# Fitting a Minibinder to Two Strands of YqfC

## The target face and the starting binder

One methionine stands out on this site: a long, flexible, greasy side chain at the end of a strand, right after two lysines and just before two acidic residues. A binder that works here has to cover that grease while living with the charges around it.

The target is sporulation protein YqfC from Caldicellulosiruptor, and the sequence shown may be one domain of it. The binder is a minibinder, a small protein with a short strand and two helices. None of this has been tested at the bench: the structures and the binding outcomes alike are computed predictions.

Target sequence: MKKSKTLKEVIQASQVPREIITNEPRITLIGEDEVVVENHKGLILYEEGLVKINTVRHPLYIKGSGLLIKKMDEEVMVISGRIRSIEYISLNEEKEK

Starting binder: SFPEEMGGRRLEGGPAANRALARLLRERNERLEREDLSPEEAARLAREHWRRVAEAFERANAQ

In silico complex, binder last:
Amino acid sequence: MKKSKTLKEVIQASQVPREIITNEPRITLIGEDEVVVENHKGLILYEEGLVKINTVRHPLYIKGSGLLIKKMDEEVMVISGRIRSIEYISLNEEKEK
Amino acid sequence: SFPEEMGGRRLEGGPAANRALARLLRERNERLEREDLSPEEAARLAREHWRRVAEAFERANAQ
């Protein structure tokens, strides 16, 4: 069947979880109100409606309302709140703002 | 909504600020897990936590 294949296709393509091989961030959205980010490279910006997180690729933008960082260590960051969007935005696009 | 103790400001990360946030969150979370806080005590802890976060970011970013 044609299902949404983005995340599941990545998992099915590897005997080893992809993020172990590439050090990619792993992003888990739980319901509409919690995001877990693994393999992050630190917080870039925390403001009303936005948590911006560094990764080995592009900065990760978590947008919403009531965003609170609940937990953070060197590997894991947990953000709660009403999650509206999760986006990768390149530095070139950011500079044009 | 965004915590009042942060005063509508934006918090810019960096090595020192990120370490401070991680430490402050760990300390708060450990206390919440270890202690049976009253609602008033929990509210006070939350206000103190976010105040300390804001101060740590100000110190880290003022340098």

The methionine is the target's Met72. It ends one strand of the site, Leu68 to Met72; the other runs from Ile44 to Glu47. The binder's strand 1 lies along the second of these, where its Leu11 and Gly13 form backbone-to-backbone hydrogen bonds with the target's Tyr46 and Ile44. Helix 1 covers Met72 and reaches the lysines, while helix 2 touches Leu43, Tyr46 and Leu68. Each step below tries a mutation on the best design so far.

## Helix 1 beside Met72 and Leu43

Step 1 is Ala22Ile. Ala22 sits on the binder's helix 1, where its small side chain rests against the target's Met72. Within the binder, the change is predicted to increase affinity for the target, so it becomes the best design so far. Ile22 still covers Met72 and now also reaches the target's Asp73 and Glu74. The likely reason is size: a larger side chain covers more of the surface.

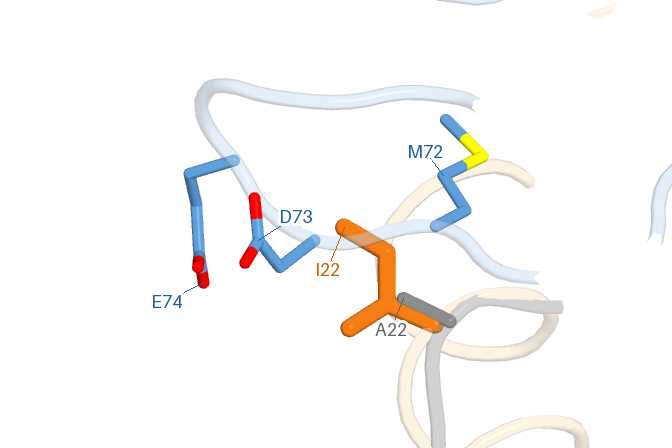
Close-up of Ala22Ile with the target's Met72, Asp73 and Glu74; the old side chain is gray, the new one orange and the target's residues blue. Dashes in these pictures mark polar contacts in a single prediction; the text counts only contacts that most of the models share.

Step 2 is Asn18Tyr, at the start of helix 1. Asn18 touches the target's Gly42, Leu43 and Met72, and its side chain hydrogen-bonds to the backbone of Leu43. The binder with Asn18Tyr is a far weaker predicted hit than the best design so far, which stays in place. The model finds no reliable placement for the complex, so there are no new contacts to read. Tyrosine is much bulkier than asparagine and probably does not fit in the same space.

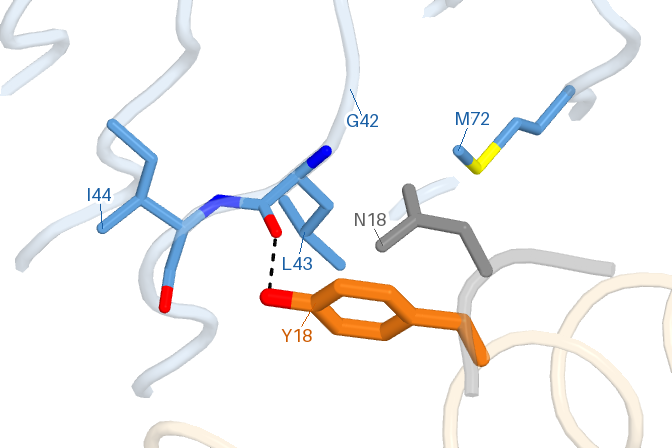
Close-up of Asn18Tyr with the target's Gly42, Leu43, Ile44 and Met72.

Step 3 is Ile22Phe, back at the position changed in step 1. Ile22 lies against the target's Met72, Asp73 and Glu74. Model output for Ile22Phe: strongly impaired binding to the target, and the mutation is dropped. Again the complex has no trustworthy pose. Phenylalanine is as greasy as isoleucine, so lost greasiness is an unlikely cause; its larger, flat ring may simply be too much here.

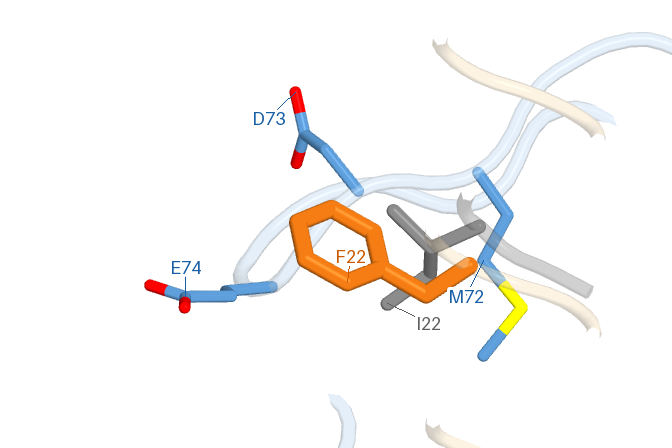
Close-up of Ile22Phe with the target's Met72, Asp73 and Glu74.

Step 4 is Arg26Lys, further along helix 1. Arg26 only grazes the target's Asp73. The change is predicted to leave the binder's affinity for the target about where it was, so the best design so far is kept. Lys26 makes no lasting contact with the target. Both side chains are positively charged, and a residue that contributes so little contact probably has little to lose.

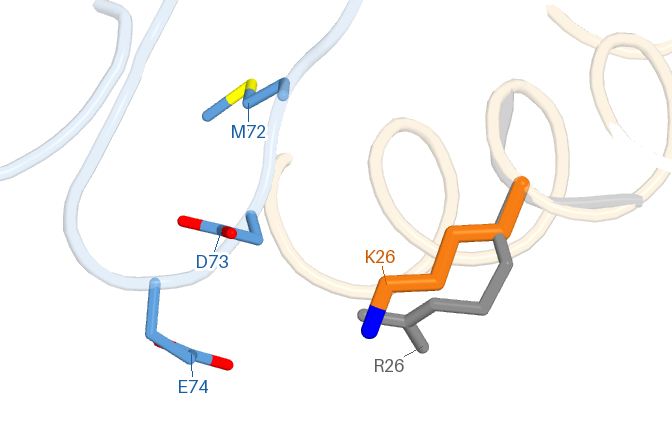
Close-up of Arg26Lys with the target's Met72, Asp73 and Glu74.

## Strand 1 at Glu47, and helix 1 again

Step 5 is Arg10Trp, on the binder's strand 1. Arg10 lies against the target's Leu45 and Glu47 and forms a salt bridge with Glu47. The binder with Arg10Trp is a far weaker predicted hit than the best design so far, and is not carried forward. No dependable pose emerges for it. Tryptophan carries no charge, so it cannot replace the salt bridge, which likely accounts for at least part of the loss.

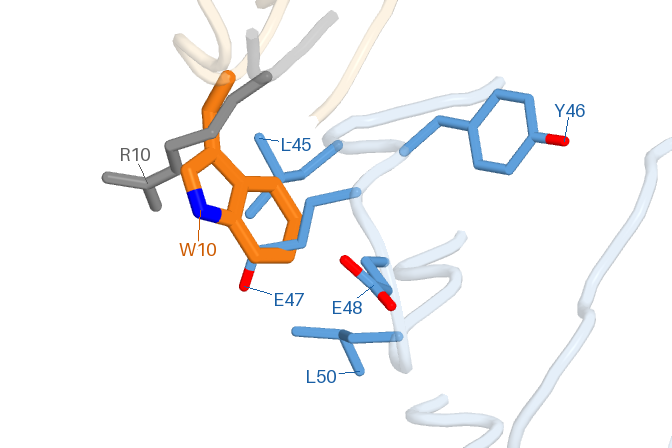
Close-up of Arg10Trp, laid onto the earlier design's pose, with the target's Leu45, Tyr46, Glu47, Glu48 and Leu50.

Step 6 is Ile22His, on helix 1. Ile22 covers the target's Met72, Asp73 and Glu74. Model output for Ile22His: impaired binding to the target, so isoleucine stays. His22 keeps Met72 and Asp73, loses Glu74, and gains a side-chain hydrogen bond to the backbone of Met72; nearby, the binder's Leu25 picks up contact with the target's Lys70. The extra hydrogen bond evidently does not make up the difference. Like phenylalanine, histidine puts a ring at this position, and a ring may suit it poorly.

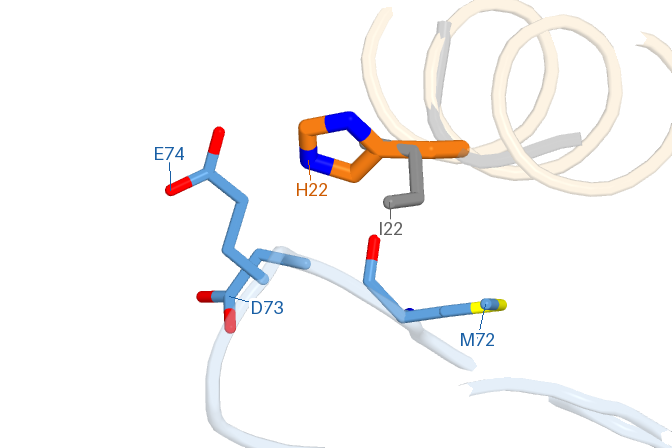
Close-up of Ile22His with the target's Met72, Asp73 and Glu74.

## Helix 2 and the Leu68 side

Step 7 is Ala46Gln, on the binder's helix 2. Ala46 has no lasting contact with the target. Within the binder, the change is predicted to increase affinity for the target, and it joins Ala22Ile in the best design so far. Gln46 does not touch the target either. Elsewhere, the binder's Phe2 shifts from the target's Tyr46 to Leu68, and Arg28 gains a side-chain hydrogen bond to the backbone of Lys70. Nothing in the contacts shows how position 46 would cause this, so the gain remains unexplained.

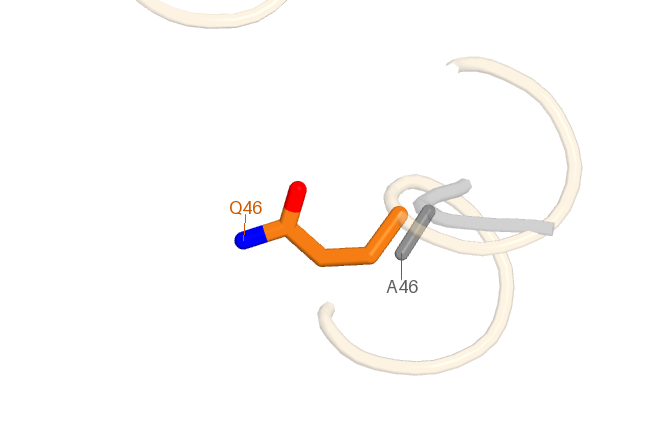
Close-up of Ala46Gln; no target residue is close enough to be drawn.

Step 8 is Arg44Ala, also on helix 2. Arg44 has no lasting contact with the target. The binder with Arg44Ala is a comparable predicted hit to the best design so far, which therefore stands. Ala44 makes no contact either. Removing a large charged side chain changes little here, as one might expect of a residue away from the interface.

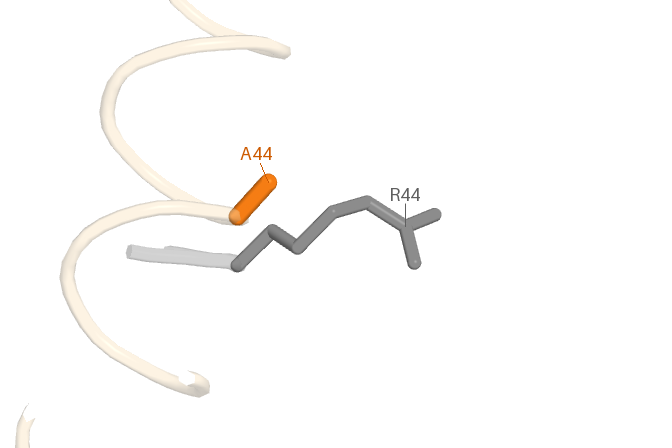
Close-up of Arg44Ala; no target residue is close enough to be drawn.

Step 9 is Arg10Leu, returning to strand 1. In the current model, Arg10 rests on the target's Leu45, and its salt bridge with Glu47 is not seen. Model output for Arg10Leu: impaired binding to the target, so arginine remains. Leu10 makes the same contact with Leu45. What it lacks is the positive charge, which probably still matters beside an acidic residue even when this one model shows no salt bridge.

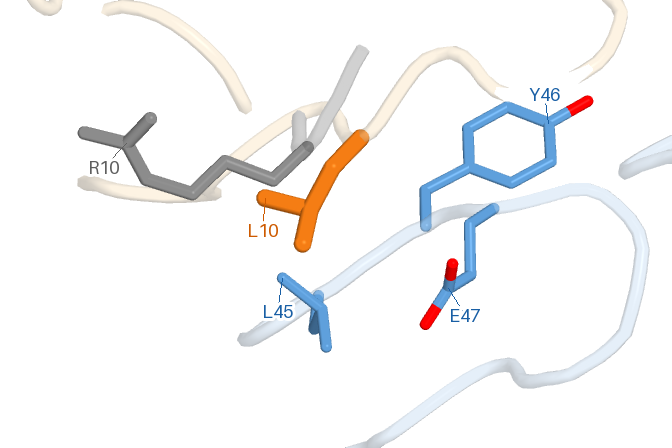
Close-up of Arg10Leu with the target's Leu45, Tyr46 and Glu47.

Step 10 is Trp50Glu, on helix 2. Trp50 lies on the target's Leu68. The change is predicted to increase the binder's affinity for the target, so it is carried forward with Ala22Ile and Ala46Gln. Glu50 hardly meets Leu68, and the binder's Phe2 and Met6 also lose contacts. In return, the binder's Arg9 now lies on the target's Tyr46, and its side chain hydrogen-bonds to the backbones of Glu47 and Leu67. These new polar contacts may outweigh the lost greasy ones, though the model does not show how position 50 brings them about.

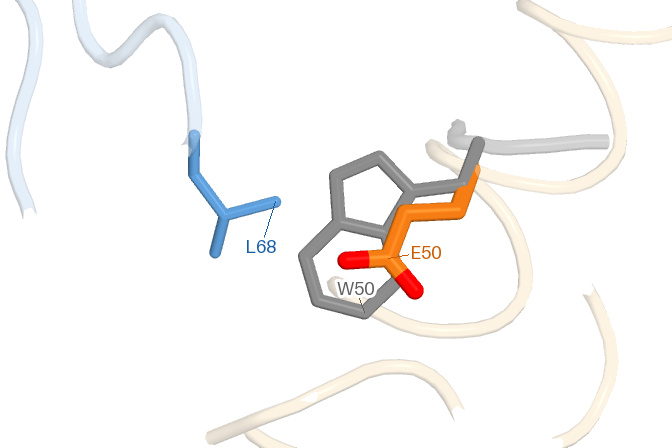
Close-up of Trp50Glu with the target's Leu68.

## Strand 1 and helix 1 across the two target strands

Step 11 is Glu12Asp, on strand 1. Glu12 makes only slight contact with the target's Ile44 and Leu45. The binder with Glu12Asp is a weaker predicted hit than the best design so far, and the mutation is set aside. Asp12 makes the same slight contact, but Arg9 loses its contacts with Tyr46, Glu47 and Leu67, while Asn18 gains one with Gly42. Aspartate has the same charge and is only shorter, so the loss may come through Arg9 rather than from position 12 itself.

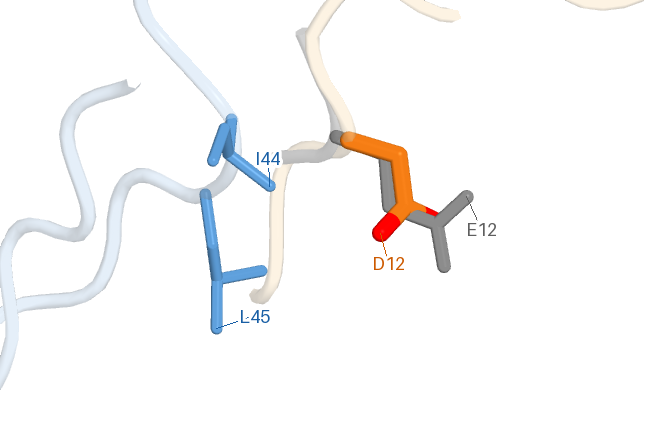
Close-up of Glu12Asp with the target's Ile44 and Leu45.

Step 12 is Asn18Tyr, the mutation from step 2 tried on the newer design. Asn18 touches the target's Leu43 and Met72 and hydrogen-bonds through its side chain to the backbone of Leu43. Model output for Asn18Tyr: strongly impaired binding to the target, and asparagine stays. Once more no believable pose results. Tyrosine's bulk remains the likely problem, and the changes made since step 2 do not relieve it.

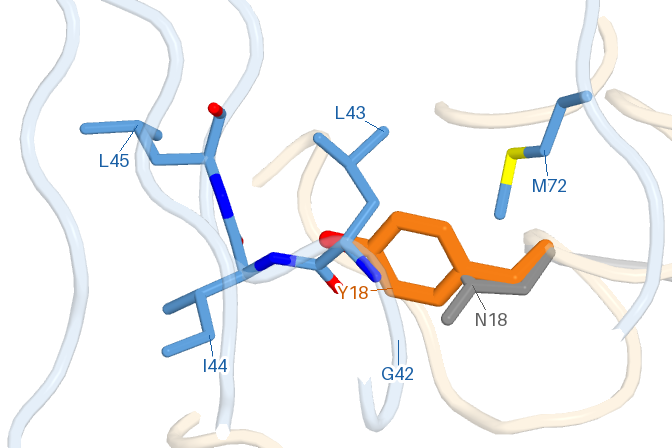
Close-up of Asn18Tyr, laid onto the earlier design's pose, with the target's Gly42, Leu43, Ile44, Leu45 and Met72.

Step 13 is Leu25Met, in the middle of helix 1. Leu25 lies across the target's Ile69, Lys71 and Met72. The change is predicted to decrease the binder's affinity for the target by a large margin, so it is not kept. Met25 holds on to Ile69 but loses Lys71 and Met72, and Arg9 loses Tyr46 and the backbone of Glu47. Both side chains are greasy, so the difference probably lies in shape: methionine is longer and unbranched.

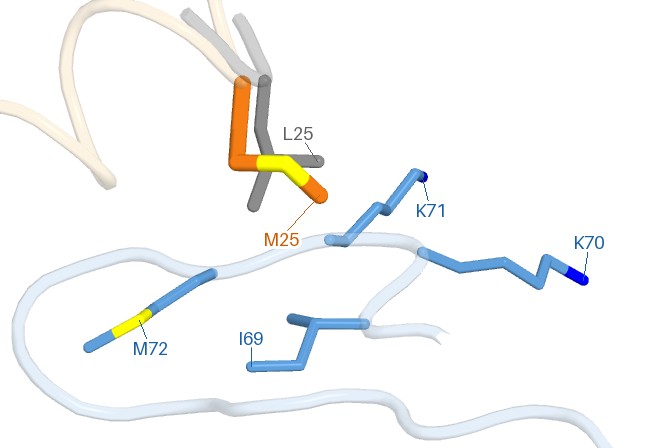
Close-up of Leu25Met with the target's Ile69, Lys70, Lys71 and Met72.

Step 14 is Leu11Trp, on strand 1. Leu11 rests on the target's Tyr46 and pairs with it backbone to backbone. The binder with Leu11Trp is a far weaker predicted hit than the best design so far, which is retained. The backbone hydrogen bond survives, but the side chain no longer rests on Tyr46, and Arg9 again loses its contacts. Tryptophan is probably too large for a spot that leucine fills.

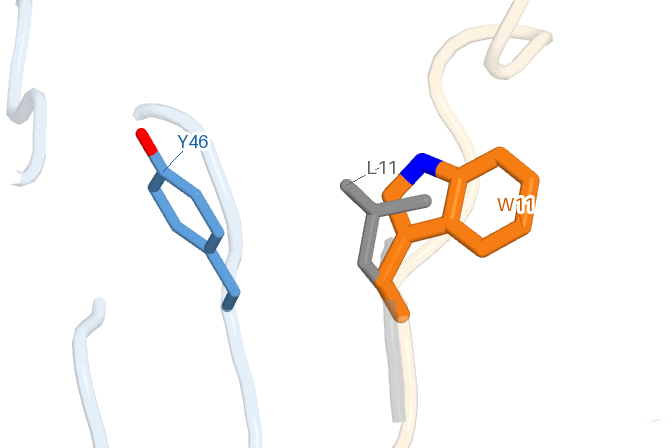
Close-up of Leu11Trp with the target's Tyr46.

Step 15 is Arg28Val, on helix 1. The side chain of Arg28 hydrogen-bonds to the backbone of the target's Lys70. Model output for Arg28Val: strongly impaired binding to the target, so arginine stays. Val28 makes no lasting contact. Leu25 gains Lys70 and Glu50 gains Leu68, but Arg9 loses its contacts. Valine's side chain cannot hydrogen-bond, which likely explains part of the drop.

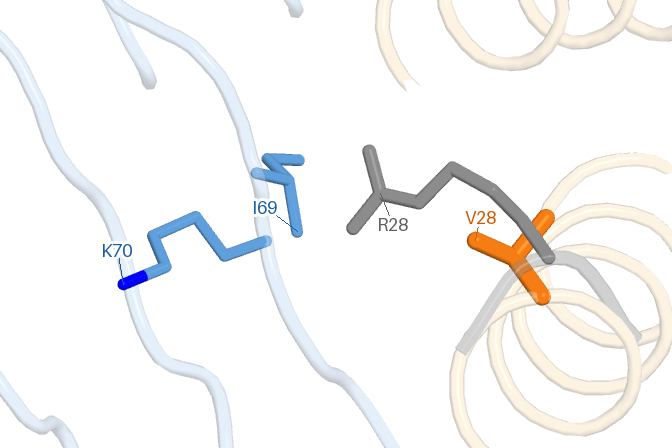
Close-up of Arg28Val with the target's Ile69 and Lys70.

Step 16 is Arg10Leu, the mutation from step 9 on the newer design. Here Arg10 lies on the target's Leu45 and Glu47, with the salt bridge to Glu47 in place. The change is predicted to decrease the binder's affinity for the target, this time by a large margin, and it is rejected. Leu10 still touches both residues, but the salt bridge is gone, and Arg9 loses Tyr46 and the backbone of Glu47. The missing charge is again the likely reason.

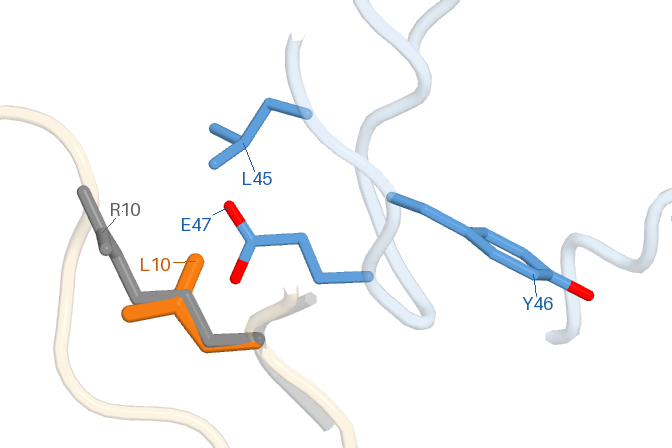
Close-up of Arg10Leu with the target's Leu45, Tyr46 and Glu47.

Step 17 is Ile22Gln, on helix 1. Ile22 now lies on the target's Met72 and Asp73. The binder with Ile22Gln is a comparable predicted hit to the best design so far, and isoleucine is kept. Gln22 touches the same two residues. Glutamine is polar but similar in bulk and has no ring, which suggests that size and shape matter more here than greasiness.

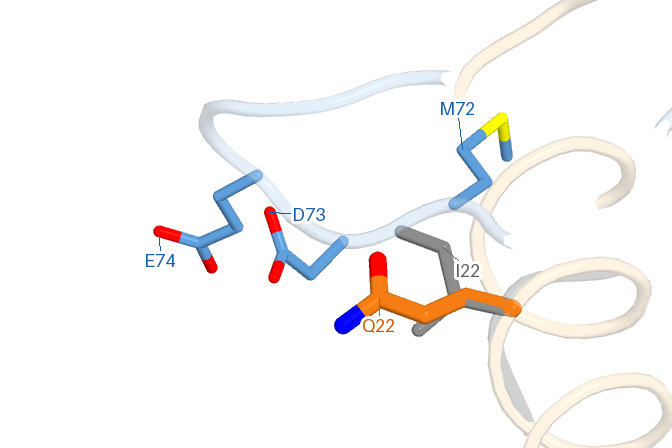
Close-up of Ile22Gln with the target's Met72, Asp73 and Glu74.

Step 18 is Gly14Ala, in the loop between strand 1 and helix 1. Gly14 only brushes the target's Leu43. Model output for Gly14Ala: impaired binding to the target, so glycine stays. Ala14 loses even that light touch. Phe2 gains Tyr46 and Asn18 gains Gly42, but Arg9 loses its contacts. Even one added methyl group may disturb this loop, though the contacts do not settle how.

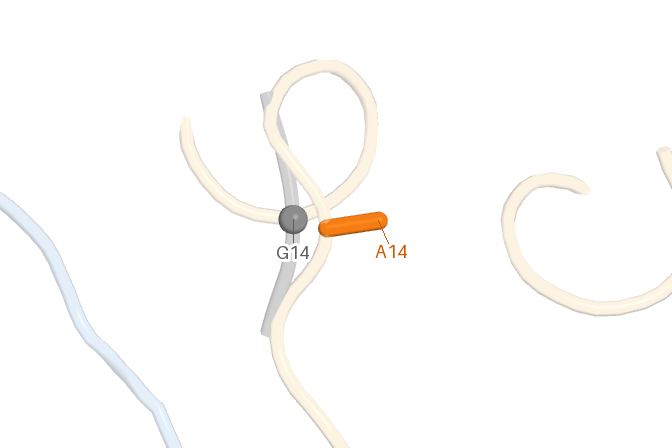
Close-up of Gly14Ala; no target residue is close enough to be drawn.

The overall best is therefore the design from step 10, which carries Ala22Ile/Ala46Gln/Trp50Glu. It is predicted to bind far better than the starting binder.

Final binder: SFPEEMGGRRLEGGPAANRALIRLLRERNERLEREDLSPEEAARLQREHERRVAEAFERANAQ

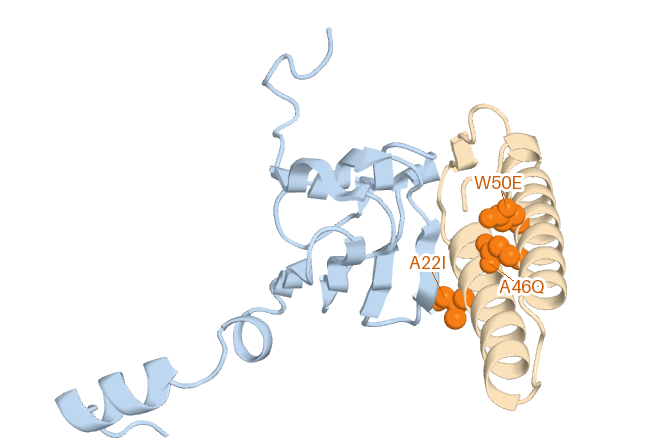
The whole final complex, with the target pale blue, the binder pale orange and the side chains that differ from the start shown as orange spheres.

## What this target wants from a binder

Along the target's Leu45 to Glu47, the predictions favor a positive charge at binder position 10, facing Glu47; both uncharged replacements do worse. Position 11 favors leucine over tryptophan against Tyr46. Arg9 is worth watching: its contacts appear with Trp50Glu and are wholly or partly lost in several weaker designs. That is an association, since Arg9 itself is never mutated.

On helix 1, the predictions favor a compact asparagine at position 18, bonded to the backbone of Leu43, and leucine at position 25, across Ile69, Lys71 and Met72. Position 28 favors arginine, which can hydrogen-bond to the backbone of Lys70, over valine. Beside Met72, position 22 favors a mid-sized side chain without a ring: isoleucine beats alanine, glutamine matches isoleucine, and phenylalanine and histidine fall behind.

Position 50 favors glutamate over tryptophan, even at the cost of contact with Leu68, and position 46 favors glutamine over alanine for reasons the contacts do not show. Positions 26 and 44 look tolerant in the single swaps tried. Near the start of helix 1, small changes still carry risk: Glu12 and Gly14 barely touch the target, yet altering either is predicted to weaken binding. The things to avoid are bulk at positions 11 and 18, rings at position 22, and the loss of charge at position 10.